# Designing a nanobody against excinuclease ABC subunit C

The target is bacterial excinuclease ABC subunit C, possibly a single domain of it.

Target sequence: MFYVYILQSQKDKGLYIGYTNNLKKRIKEHQSGQVFATKGRSPMKLIHYQGFLSQKDALETEKYLKTTRGWERIHRMLNNTLK

Starting nanobody, numbered sequentially: QVQLVESGGGLVQAGGSLRLSCAASGRTSSLQLMGWFRQAQGKEREFVATIEWSIGSTYYTNSVKGRFTISRDDATNTVYLQMNSLKPEDTAIYYCAAGHFLSDNGGSDESDYAYWGQGTQVTVSS

Predicted structure:
């Protein structure tokens, strides 16, 4: 199972999108300051994830979510979370 | 909706300097990342430099380290690329880009960016 996930910084409210085949391990790495891109923005909160059987589908979804249409979809989907 | 407008390109002698500017307008409060890419004639567009908006971390491609400096002005939502010690190999169209998210690539990949400027030509004569 392959995952695309979204974290929100509780320090600055900014969003991070990641890809992993081990979601629990990857979230622990973010929360323990082991991930360069997020270590200065802790704490990071997991606000959304999607699971895929295909690695290619997961990677294509990560790319899509970083587009303008993907950003709009995230804000519609997580409207209550991102208030 | 974010619009990016580049300026500052031109013709310069090798060893010279230019400063590129990129002004962002529209819904800019959601931006997390701004950066510069370049495309030389007949080549793929490549990463040059990026700055992250939260803590101001910067990252550069190796060929420009020590010569180029990316900076930002939060008051005007403008990003600058100061290019010193220019070489003929730096000749390219330079594109400003902006994105809503950080990711594992740290801003070094085109997929990190949702918005792109029109590009500005930089030509370095030998």
């Amino acid at each position: 199972m392959f995952y695309v996930y979204i974290l929100q910084s509780q320090k600055d409210k900014g969003l991070y999108i990641g890809y992993t085949n081990n979601l629990k391990k990857r979230i622990k790495e973010h929360q323990s300051g082991q991930v360069f891109a997020t270590k200065g923005r802790s704490p990071m909160k997991l606000i959304h994830y999607q699971g895929f059987l295909s690695q290619k589908d997961a990677l294509e979804t990560e790319k899509y979510l970083k587009t303008t249409r993907g950003w709009e979809r995230i804000h519609r989907m997580l409207n209550n979370t991102l208030k | 909706q974010v619009q990016l407008v580049e300026s500052g390109g031109g013709l310069v002698q090798a060893g010279g300097s230019l400063r590129l500017s990129c002004a962002a307008s529209g819904r800019t409060s959601s931006l997390q990342l701004m950066g510069w890419f370049r495309q030389a004639q007949g080549k793929e567009r490549e990463f040059v430099a990026t700055i992250e908006w939260s803590i101001g971390s910067t990252y550069y491609t190796n060929s420009v380290k020590g010569r180029f400096t990316i900076s930002r002005d939060d008051a005007t939502n403008t990003v600058y690329l100061q290019m010193n010690s220019l070489k003929p190999e730096d000749t390219a169209i330079y594109y400003c880009a902006a994105g809503h998210f950080l990711s594992d690539n740290g801003g070094s990949d085109e997929s990190d960016y949702a918005y792109w400027g029109q590009g500005t030509q930089v030509t370095v004569s030998s």

All structures here are modeled, so every effect on binding is a prediction rather than a measurement.

## The CDR3 loop and its neighbors

Problem: Step 1 makes the replacements H100S and Y115P in the binder's CDR3 loop, where H100 rests against target W71 and Y115 against target T68. Does the pair raise, lower, or preserve predicted binding?

Solution: It lowers it sharply, leaving no reliable bound structure. Serine may be too small to cover W71, or proline may distort the loop. The starting design remains the template, the best design so far.

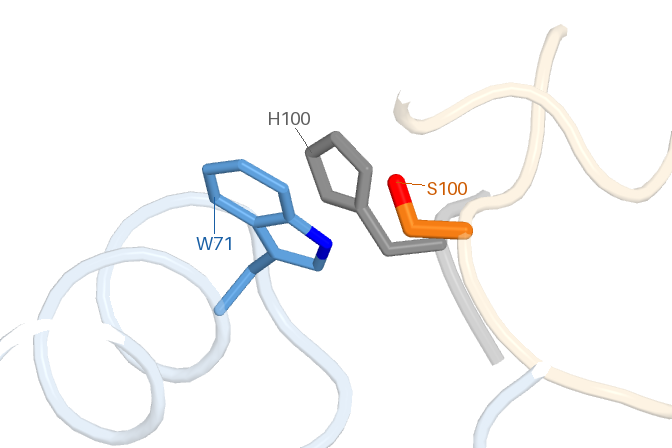
H100S beside target W71, with the old side chain in gray, the new one in orange and the target in blue. In every panel, a dashed line is a polar contact in that particular model; a bond that most other predictions lack is treated as absent in the text.

Problem: Step 2 is L102E. Binder L102 forms backbone-to-backbone hydrogen bonds with target L15 and I17 and touches Y16 and R41. Does the variant lose predicted affinity?

Solution: Yes, a great deal, and its placement becomes uncertain. Burying a charge beside the target's strand is probably costly.

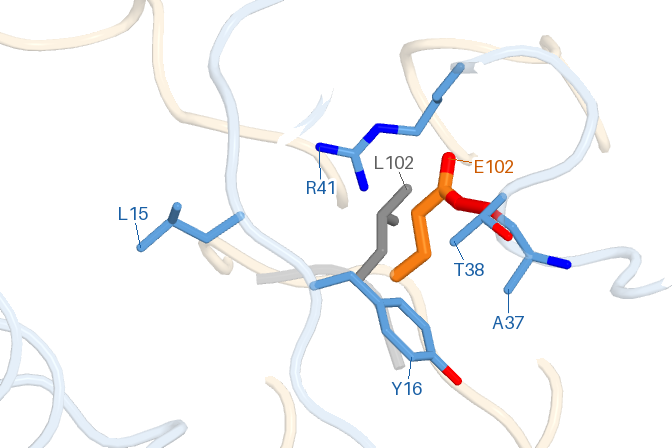
L102E among target L15, Y16, A37 and R41.

Problem: Step 3 combines S30Y and D104Q. In CDR1, S30 touches target W71, while D104 hydrogen-bonds to target Y16 and forms a salt bridge with R26. Does this hurt or help modeled binding?

Solution: Neither, so the template stays. Y30 still touches W71, and Q104 keeps a backbone hydrogen bond to Y16 but loses the salt bridge. The charge may be dispensable, unless Y30 masks its loss.

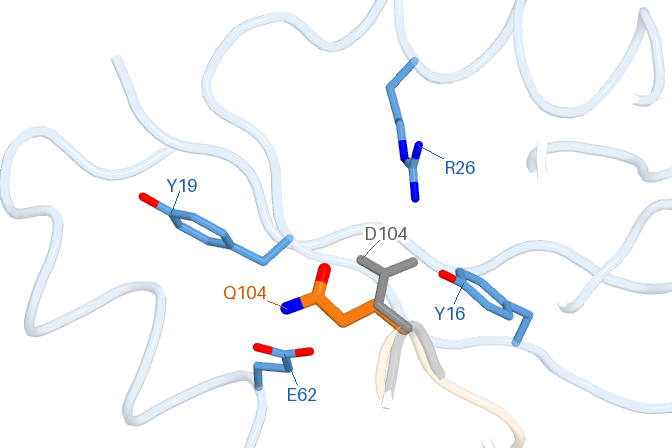
D104Q with target Y16, Y19, R26 and E62.

Problem: Step 4 brings S30M, H100L, F101M and D112Y. Binder S30 and H100 touch target W71, F101 nestles among target L15, I17, K66, W71 and I74, and D112 pairs with K66's charge. Would this be a predicted gain or loss for binding?

Solution: A large loss, with no dependable complex. Removing the aromatic ring at 101 or the salt bridge could each contribute.

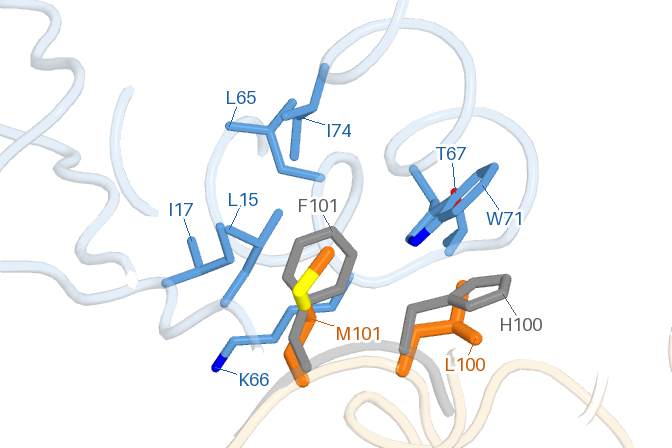
F101M and H100L near target L15, I17, K66 and W71.

Problem: Step 5 makes S30R, D104G, S111R and D112E. Binder S30 meets target W71, D104 holds target Y16 and R26, S111 touches target K63, and both S111 and D112 bond to target K66. Is predicted affinity enhanced over the template?

Solution: No, it is greatly diminished, and no clear binding mode emerges. Arginine beside the target's lysines may be repelled, but no single replacement can be blamed.

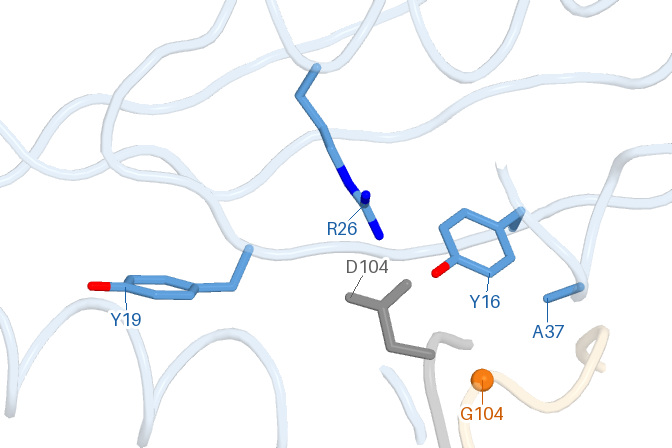
D104G with target Y16, Y19, R26 and A37.

## CDR2 and the polar contacts of CDR3

Problem: Step 6 is I55L in CDR2, where isoleucine lies against target G40. Does it raise, lower, or preserve predicted binding?

Solution: It raises it, and L55 joins the template. Leucine reaches target R41 as well as G40, and binder S54 gains a hydrogen bond to R41. Branching farther from the backbone probably fits this target loop better.

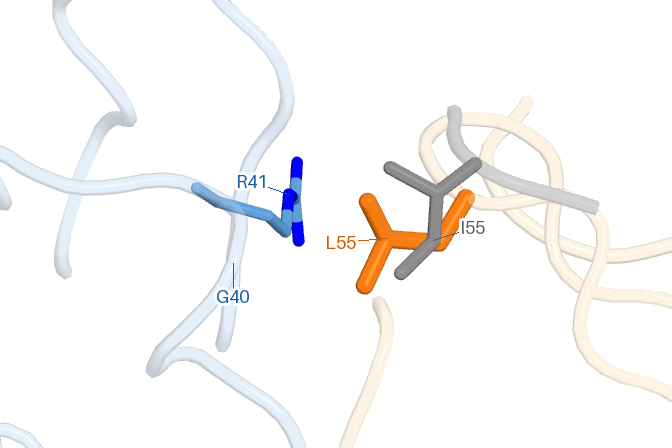
I55L beside target G40 and R41.

Problem: Step 7 makes D112E alone, lengthening the CDR3 side chain that forms a salt bridge with target K66. Does the variant lose computed affinity?

Solution: Yes, heavily. E112 still touches K66, but the salt bridge is gone. The charge is unchanged, so its exact position appears to matter.

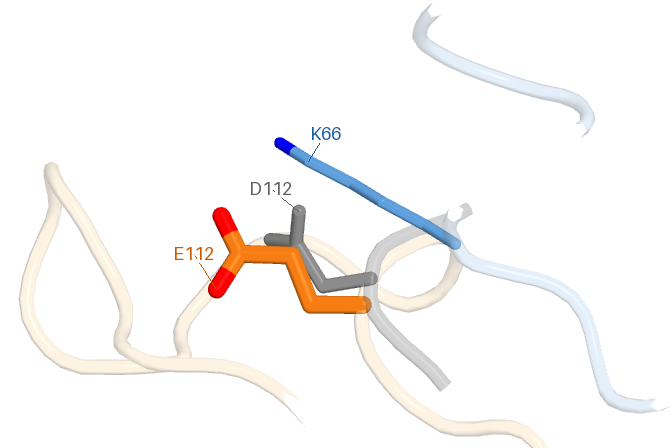
D112E beside target K66.

Problem: Step 8 is S57R, at a CDR2 serine with no consistent target contact. Does it hurt or help predicted binding?

Solution: Neither, and it is not kept. R57 lies against target F36 and hydrogen-bonds to the backbone of F36 and A37. Losses elsewhere, including binder L102's backbone bond to target L15, may cancel the benefit.

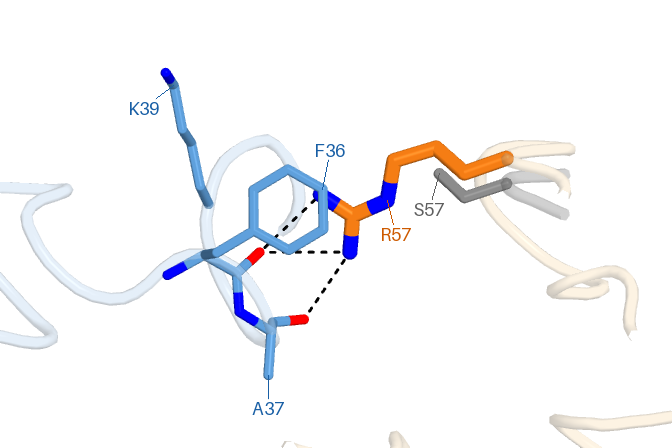
S57R near target F36, A37 and K39.

Problem: Step 9 is D104I, replacing the CDR3 aspartate that bonds to target Y16 and R26. Would that be a gain or a loss for modeled binding?

Solution: A large loss. Isoleucine touches Y16 but supplies neither the hydrogen bond nor the salt bridge. Since glutamine is tolerated in step 3, polarity may matter more here than charge.

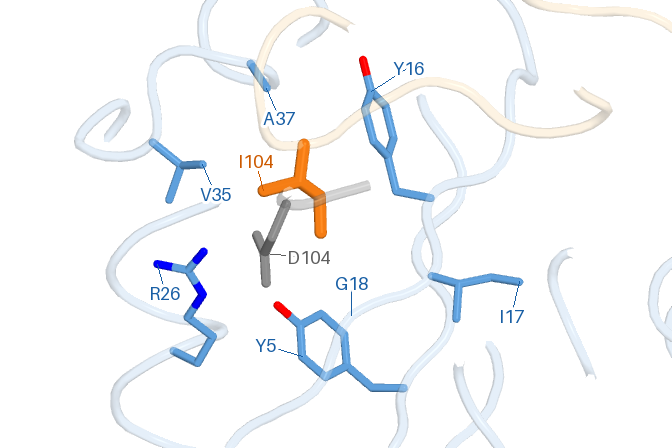
D104I among target Y16, R26, V35 and A37.

## Along the target's strand and the R41 loop

Problem: Step 10 is S103E. This CDR3 serine only grazes target Y16, I17, E62 and K66. Does the variant show enhanced predicted affinity over the template?

Solution: No, it is much diminished, and the binder cannot be placed reliably. Glutamate may crowd the site or be repelled by target E62.

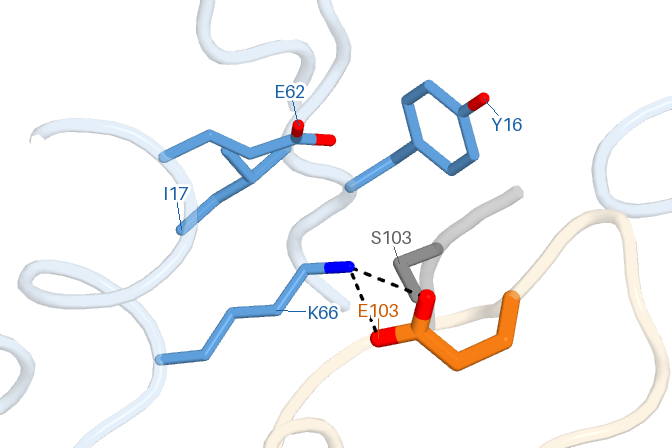
S103E with target Y16, I17, E62 and K66.

Problem: Step 11 combines S54W, L55P, F101K and L102F. Binder S54 and L55 cover target D12, G40 and R41, F101 sits among target I6, L15, I17, K66 and W71, and L102 pairs with the target's strand. Do these raise, lower, or preserve predicted binding?

Solution: They lower it steeply, with no trustworthy bound structure. Lysine in a largely nonpolar pocket is one plausible cause among several.

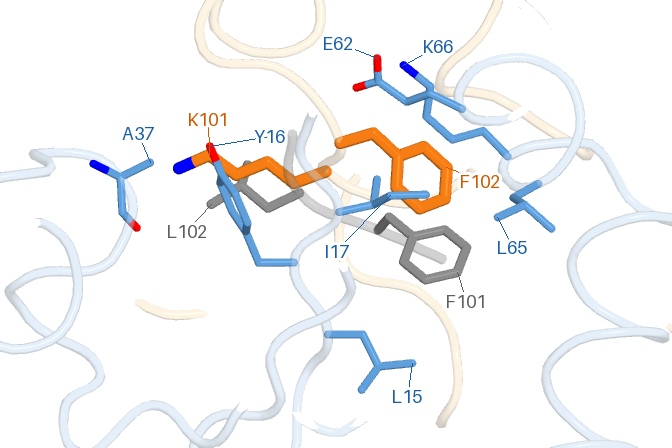
L102F and F101K, overlaid on the earlier design's pose, near target L15, Y16, I17 and K66.

Problem: Step 12 makes L102M and S103G. Binder L102 bonds to the backbone of target L15 and I17 and touches Y16 and A37, while S103 makes only glancing contact. Does the variant lose predicted affinity?

Solution: Yes, severely, and its docking is uncertain. Both new residues are more flexible, which could loosen the backbone pairing.

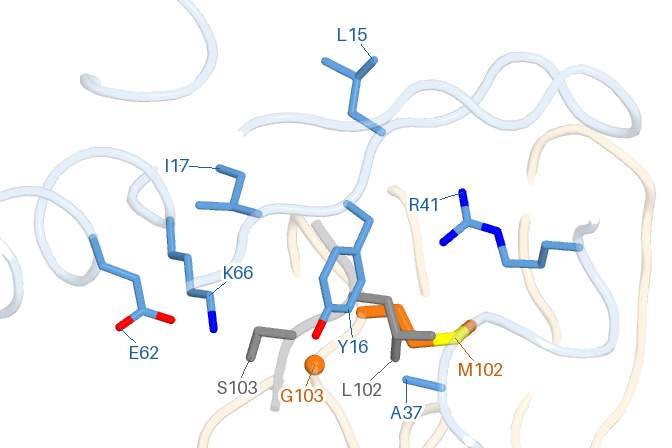
L102M and S103G along target L15, Y16, I17 and A37.

Problem: Step 13 pairs S54H with S103V. Binder S54 touches target D12 and hydrogen-bonds to R41, and S103 skims target Y16, I17, E62 and K66. Does the pair hurt or help modeled binding?

Solution: It helps, and both enter the template. H54 touches D12 and R41 without the hydrogen bond, and V103 still makes little contact, but binder F101 and D104 now lean on target Y16. Valine may stiffen CDR3 in an extended shape, though neither replacement is tested alone.

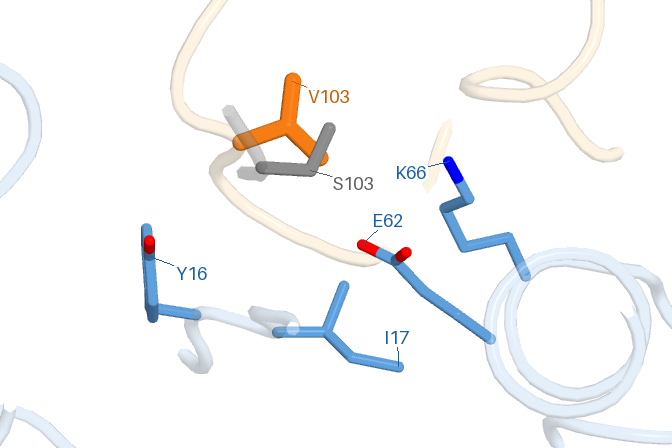
S103V near target Y16, I17, E62 and K66.

## The rim and center of the interface

Problem: Step 14 is Y115I, at the end of CDR3, where tyrosine just brushes target T68. Would it be a predicted gain or loss for binding?

Solution: A loss. I115 also brushes T68, binder H100 gains a hydrogen bond to T68, and F101 loses touch with target Y16. These contacts do not clearly explain the decline.

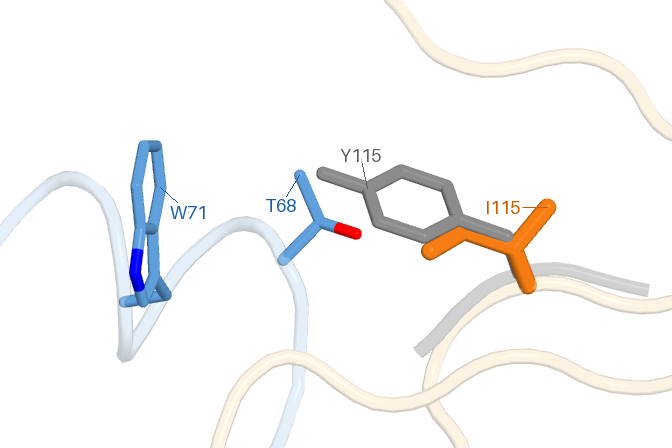
Y115I beside target T68 and W71.

Problem: Step 15 is E52W, at a CDR2 glutamate that forms a salt bridge with target R41. Is computed affinity enhanced over the template?

Solution: No, it is greatly diminished. W52 reaches target F36 and A37, but the salt bridge disappears and binder H54 loses contact with R41. The added nonpolar contact apparently cannot replace the charge pair.

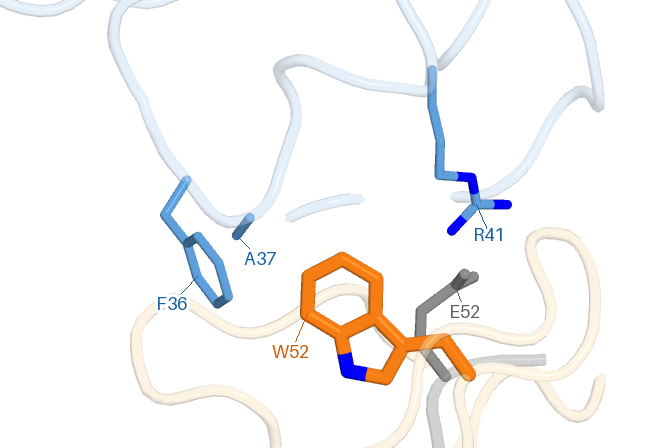
E52W with target F36, A37 and R41.

Problem: Step 16 makes S57R, Y59Q, F101Y and L102I. Binder S57 has no stable partner, Y59 touches target F36, F101 fills the pocket by target W71, and L102 pairs with the target's strand and touches Y16 and R41. Do they raise, lower, or preserve predicted binding?

Solution: They raise it, and all are kept. R57 touches F36 and hydrogen-bonds to the target backbone at F36 and A37, while Q59 lets go. Y101 retains the pocket contacts, and I102 keeps the backbone pairing while trading R41 for A37. S57R alone is neutral in step 8, so the gain may come from the other replacements or from the combination.

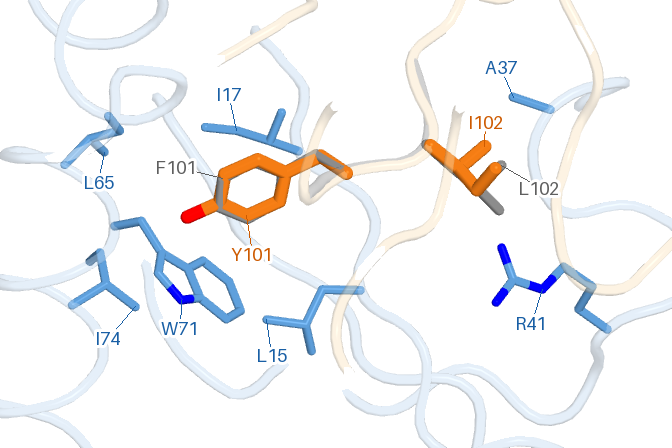
F101Y and L102I among target L15, I17, A37 and W71.

## What this target wants from a binder

The best design carries S54H, I55L, S57R, Y59Q, F101Y, L102I and S103V. Its interface is confidently modeled, and its predicted binding is far better than the starting design's.

Final sequence: QVQLVESGGGLVQAGGSLRLSCAASGRTSSLQLMGWFRQAQGKEREFVATIEWHLGRTQYTNSVKGRFTISRDDATNTVYLQMNSLKPEDTAIYYCAAGHYIVDNGGSDESDYAYWGQGTQVTVSS

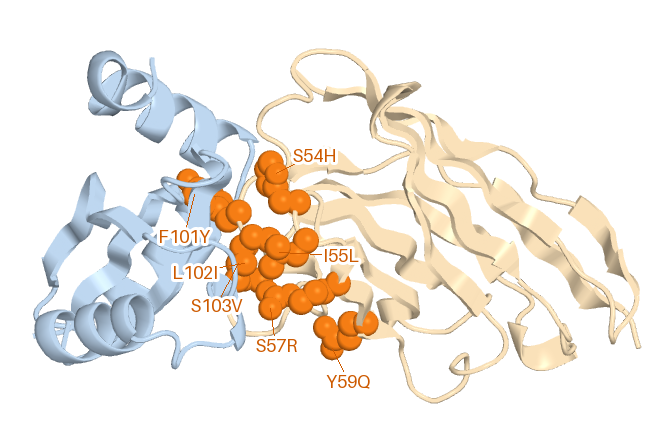
The final complex, with the target in pale blue, the binder in pale orange and the changed side chains as orange spheres.

The predictions favor a CDR3 that pairs its backbone with target L15 and I17. The binder does best with an aromatic ring at 101, leucine or isoleucine at 102, and a compact, uncharged side chain such as valine at 103. Every variant with a charge at these positions fares much worse, although the lysine at 101 comes with other changes.

Around that core, the models favor a polar binder residue at 104 facing target Y16 and R26, aspartate at 112 for target K66, glutamate at 52 for target R41, leucine at 55 and tyrosine at 115. They argue against swapping the acids at 52 and 104 for nonpolar bulk, and against lengthening the acid at 112, even with its charge intact.